Biochemist: The target is an SMI1/KNR4 family protein from Actinotalea: MTAPGAARMAEVERTLGVSLPEPVRALYRVSDGWYSAAGEWFVIWPLRRLVEGNQDAWELGLPRNLLAFGDDGTGDPFCVDLDDSTDVVVRWNWIDLEVEPQGSVAAFRDEWLR

The starting minibinder has 79 residues: SEEEERREIERLRKRLERLFERLDEFEPESEEIAHILYKAKELKEEVRENGGAFTPDDWKRAISKAERLIELLEEAKNQ

What is the site like?

Structural biologist: It is mostly loops, where the target's acidic Asp72, Asp76 and Asp96 accompany hydrophobic Trp41, Trp94 and Ile95. The structures and binding effects, however plausible, are computed rather than measured.

Biochemist: What would you expect from Arg15Glu and Lys65His in the binder?

Structural biologist: Arg15 has no steady contact, while Lys65 pairs with target Asp72 and Asp76 and touches Thr74 and Ile95. Expect stronger binding, probably, so both carry forward. His65 hydrogen-bonds to target Thr74 and Asp76 and lies against Trp94 and Ile95. Its polar ring may suit this mixed surface, though its effect isn't isolated.

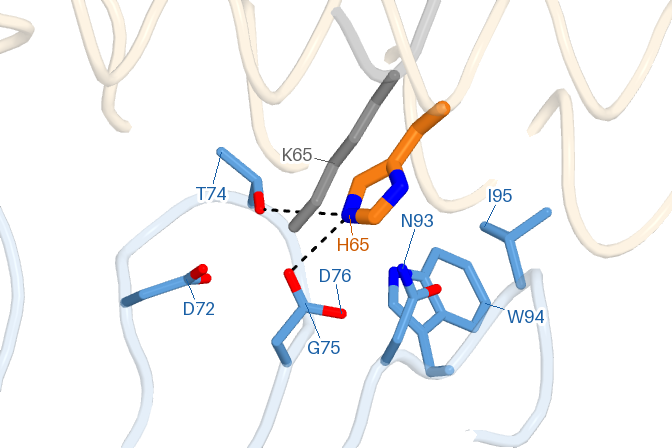
Lys65His near target Thr74, Asp76 and Trp94, with the old side chain gray, the new orange and target residues blue. Each close-up shows one of several predicted models, with close polar atoms joined by dashes; the description keeps to bonds found in a majority of the models.

Biochemist: Tell me if Glu46Leu with Ala53Gly compromises binding.

Structural biologist: Glu46 touches target Thr74 and Gly75, near Asp71; Ala53 meets target Ala38, Glu40 and Trp41. It doesn't; predicted binding strengthens, and both stay. Leu46 rests on target Thr74, while Gly53 makes little contact. Removing a negative charge near the target's aspartate may relieve repulsion.

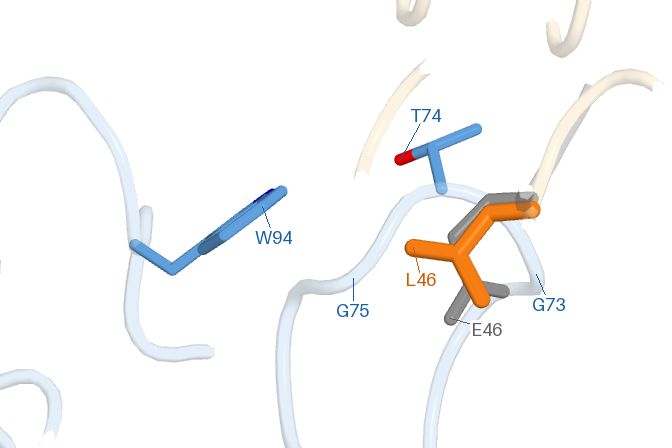
Glu46Leu beside target Thr74 and Gly75.

Biochemist: Could His35Ser and Leu69Phe give a tighter hold?

Structural biologist: His35 has no lasting partner, and Leu69 touches target Ile95. No, the modelled hold stays similar, so neither is kept. Phe69 meets the same isoleucine, apparently gaining little from its bulk, while some packing on target Trp94 and Thr74 disappears.

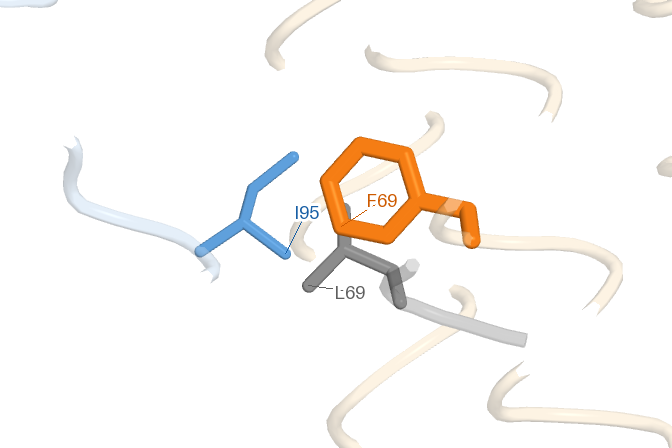
Leu69Phe beside target Ile95.

Biochemist: Explain what Arg61His and Arg68His do.

Structural biologist: From helix 3, Arg61 forms salt bridges with target Asp72, Asp76 and Glu100, and Arg68 with target Asp96. The pair greatly impairs predicted binding and is dropped. No reliable placement emerges, but histidine, shorter and mostly neutral, probably cannot replace those bridges.

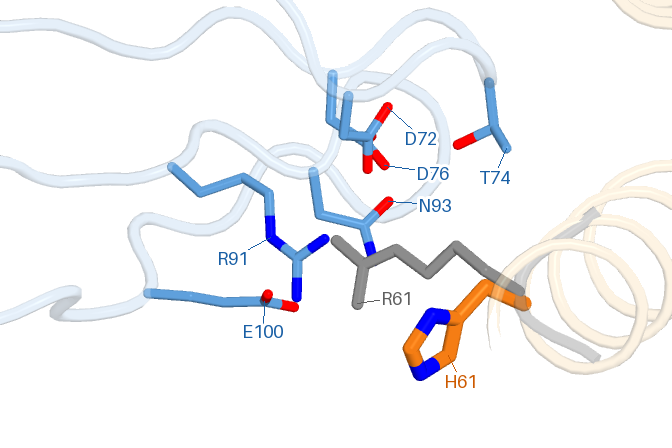
Arg61His overlaid on the earlier pose, near target Asp72, Asp76 and Glu100.

Biochemist: Should I prioritize the variant with His35Glu, Glu42Leu, Glu49Lys and Leu72Met?

Structural biologist: Glu42 lies against target Trp94; the others make little or no contact. Yes, predicted binding rises, making this the best design so far. Leu42 touches both Trp94 and Leu60 of the target, while the others remain peripheral. Better hydrophobic packing is a plausible cause, although the substitutions aren't separated.

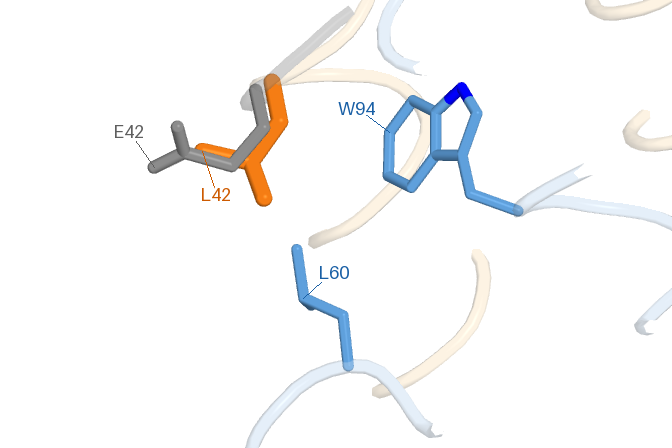
Glu42Leu beside target Leu60 and Trp94.

Biochemist: What would you expect from Leu46Thr, Asp58Lys, Arg61Tyr and Met72Val?

Structural biologist: Leu46 touches target Thr74, Arg61 bridges the target's acids, and binder Asp58 and Met72 only graze the surface. Expect much weaker binding, likely; none is kept. The binding geometry is uncertain, but losing arginine's salt bridges may contribute.

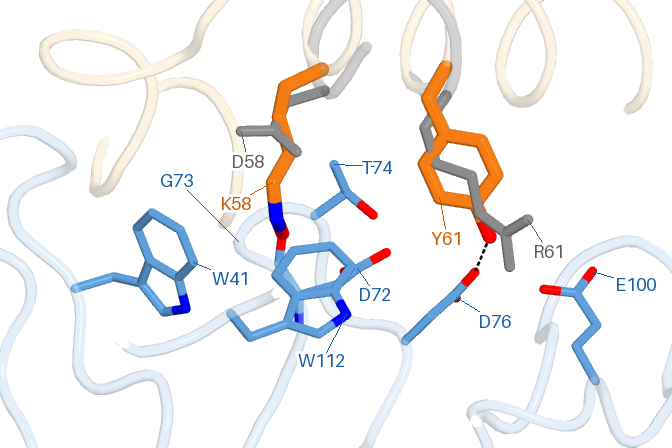
Arg61Tyr and Asp58Lys near target Asp72, Asp76 and Trp112.

Biochemist: Tell me if Lys39Asp with Arg68Lys compromises binding.

Structural biologist: Lys39 lies along target Trp94 and Ile95, hydrogen-bonding to the tryptophan's backbone; Arg68 contacts target Ile95 and Asp96. Yes, predicted binding suffers severely, and both are discarded. With no dependable structure, I can only infer that aspartate cannot donate that hydrogen bond, and lysine may imitate arginine poorly.

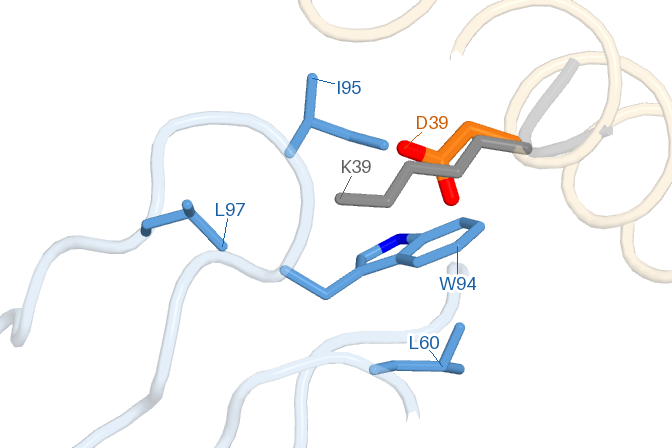
Lys39Asp overlaid on the earlier pose, near target Trp94 and Ile95.

Biochemist: Could Lys39Phe and Gly53Glu tighten the hold?

Structural biologist: Lys39 supplies that backbone bond, and Gly53 skims target Ala38, Glu40 and Trp41. No, the predicted hold is far looser, so neither stays. Phe39 keeps the packing without the bond, and binder Leu42 loses target Leu60. Glu53 gains backbone hydrogen bonds to target Ala37 and Ala38, apparently insufficient compensation.

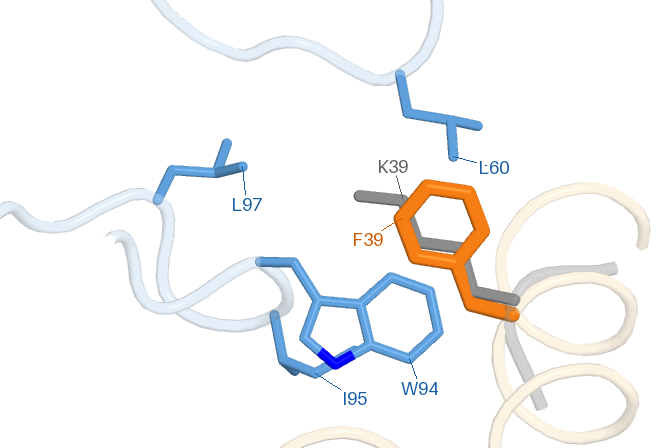
Lys39Phe near target Leu60, Trp94 and Ile95.

Biochemist: Explain what Lys39Leu, Gly53Ala, Ser64Arg and His65Lys do.

Structural biologist: Lys39 and His65 both touch target Trp94 and Ile95; binder Gly53 and Ser64 make little or no contact. The set sharply impairs computed binding and is dropped. Ala53 meets target Trp41, Arg64 pairs with target Asp96, and Lys65 with target Asp76. However, binder positions 39, 42 and 46 lose their packing, suggesting that added salt bridges cannot offset a loosened helix 2.

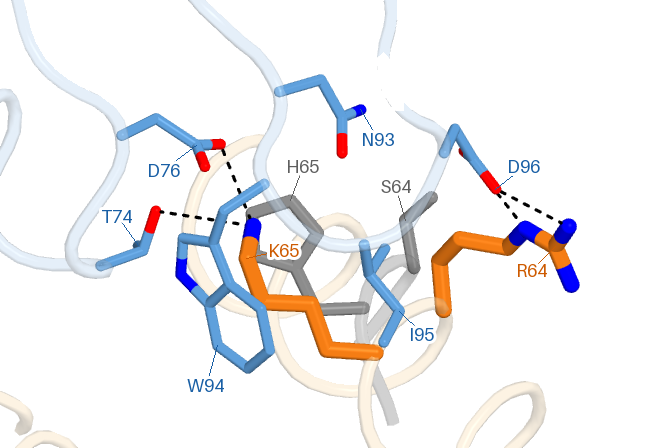
His65Lys and Ser64Arg near target Asp76 and Asp96.

Biochemist: Should I prioritize Gly53Ala, Arg61Tyr, His65Lys and Met72Leu?

Structural biologist: Arg61 and His65 share target Asp76 and Thr74; the others are marginal. No, deprioritize it; predicted binding falls steeply. Tyr61 hydrogen-bonds to target Asp76 and Glu100, probably a poor exchange for salt bridges, even with binder Lys65 pairing with that aspartate. Binder Lys39 also loses its backbone bond.

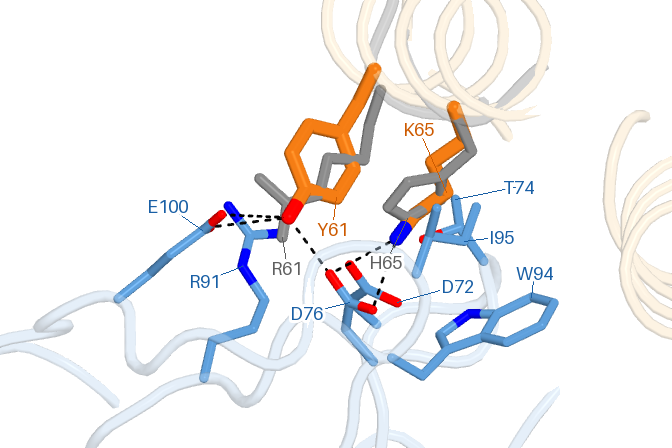
Arg61Tyr and His65Lys near target Asp76 and Glu100.

Biochemist: What would you expect from Leu43Met, Leu46Lys, Asp58Asn and Arg68Phe?

Structural biologist: The leucines touch target Trp94 and Thr74 respectively, binder Asp58 is peripheral, and Arg68 pairs with target Asp96. Expect far weaker binding; none carries forward. Met43 and Lys46 contact target Trp94, and Asn58 bonds to target Asp72's backbone. Phe68 retains packing but no salt bridge, a possible cause alongside reduced packing by binder His65.

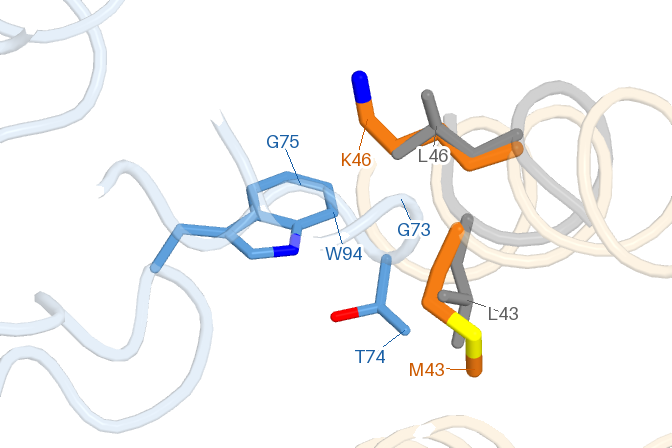
Leu46Lys and Leu43Met near target Thr74, Gly75 and Trp94.

Biochemist: Tell me if Arg68Tyr with Leu69Ile compromises binding.

Structural biologist: Both original residues touch target Ile95, and the arginine also pairs with target Asp96. Yes, heavily in the prediction, so both are rejected. The model cannot place this variant reliably; lost charge pairing may matter, as may isoleucine's different branching.

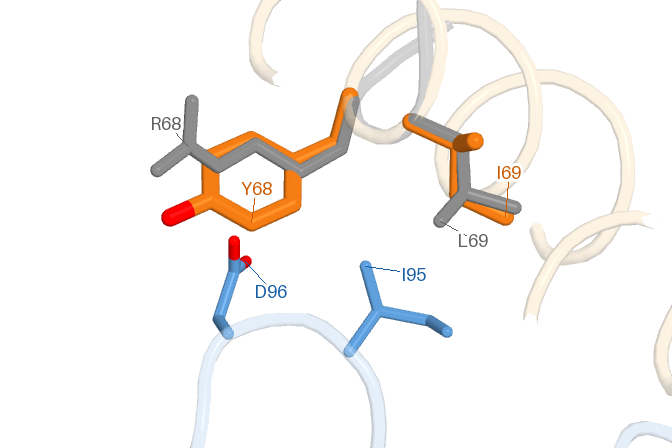
Arg68Tyr and Leu69Ile overlaid on the earlier pose, near target Ile95 and Asp96.

Biochemist: Could Phe54Ile and His65Ala give a tighter hold?

Structural biologist: Phe54, in a binder loop, covers target Trp41, Gly73 and Thr74; His65 bonds to target Asp76 and packs nearby. No, expect a much looser hold, and neither is retained. No trustworthy arrangement emerges, but replacing both rings with smaller groups probably leaves gaps.

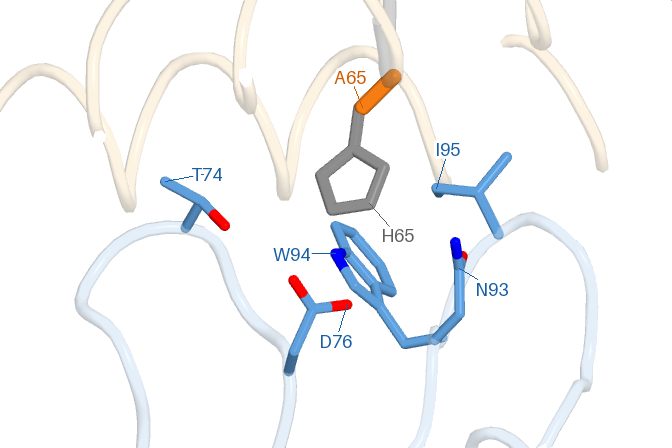
His65Ala overlaid on the earlier pose, near target Asp76, Trp94 and Ile95.

Biochemist: Explain what Lys49Glu and Gly52Lys do.

Structural biologist: Both positions only brush target Glu40. Predicted binding is essentially unchanged, so the best design so far stands. The new side chains also scarcely reach that glutamate, which may explain the tolerance.

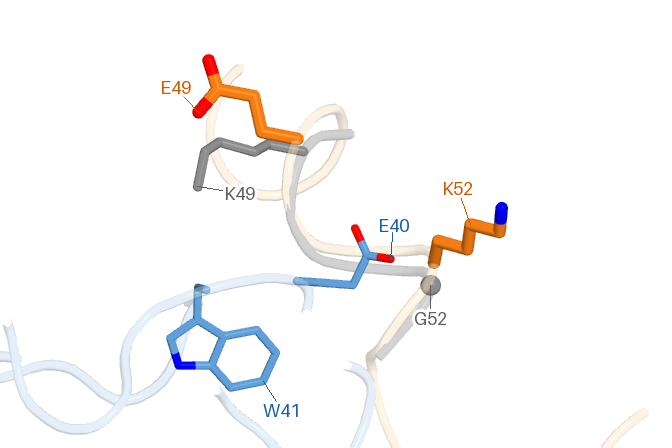
Gly52Lys and Lys49Glu near target Glu40 and Trp41.

Biochemist: Should I prioritize Leu42Met with Arg61Tyr?

Structural biologist: Leu42 sits against target Leu60 and Trp94, while Arg61 engages the target's acidic cluster. No, leave it aside; expected binding drops greatly. The new contacts are uncertain. Every variant replacing Arg61 fares badly, implicating its charge and reach, though it never changes alone.

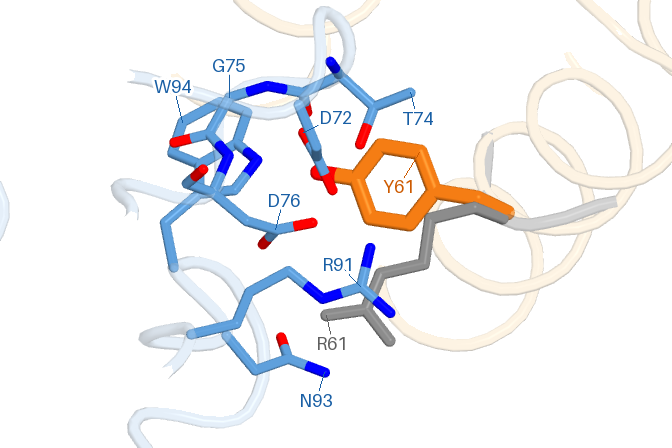
Arg61Tyr overlaid on the earlier pose, near target Asp72 and Asp76.

Biochemist: What would you expect from Leu43Gly and Leu69Pro?

Structural biologist: Leu43 touches target Trp94, and Leu69 target Ile95. Expect much weaker binding, likely; neither is adopted. Gly43 loses its contact, while Pro69 still reaches the isoleucine. Both substitutions tend to destabilize helices, perhaps explaining why binder Lys39, Arg61 and His65 also lose some packing.

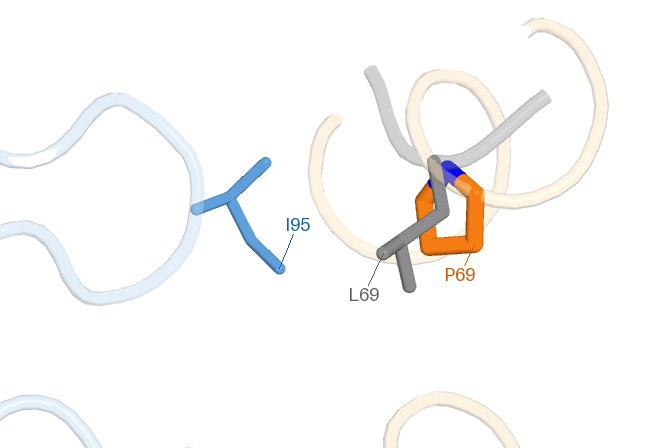
Leu69Pro beside target Ile95.

Biochemist: Which design is best overall?

Structural biologist: The one combining Arg15Glu, His35Glu, Glu42Leu, Glu46Leu, Glu49Lys, Ala53Gly, Lys65His and Leu72Met, predicted to bind far better than the start through a confidently modelled interface: SEEEERREIERLRKELERLFERLDEFEPESEEIAEILYKAKLLKELVRKNGGGFTPDDWKRAISHAERLIEMLEEAKNQ

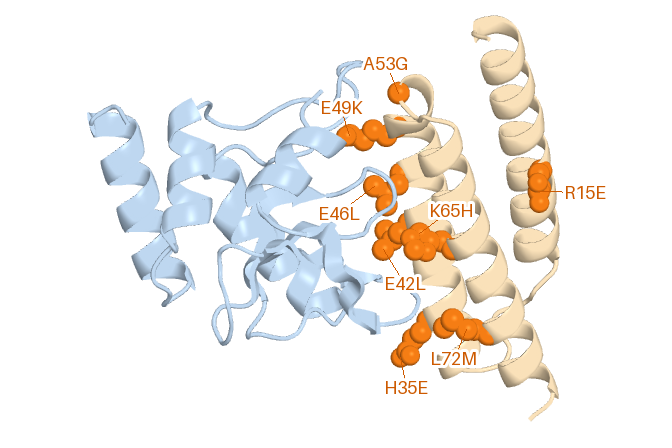
The final complex, with the target pale blue, the binder pale orange and side chains that differ from the start as orange spheres.

Biochemist: What does this target want from a binder?

Structural biologist: On helix 2, the predictions favor Lys39 donating a hydrogen bond to target Trp94's backbone, and leucines at 42, 43 and 46 covering target Leu60, Trp94 and Thr74. Binder Asn50 and aromatic Phe54 meet target Trp41 and Gly73. On helix 3, they favor long, positive arginines at 61 and 68 facing the target's acids, histidine at 65 combining packing with hydrogen bonding, and a hydrophobic residue at 69 against target Ile95.

Because substitutions come in groups, individual roles remain inferences. Still, the predictions argue against acids at binder positions 42 and 46, replacing Lys39 or either arginine, removing the rings at 54 and 65 together, and putting glycine or proline in place of the helical leucines that touch the target.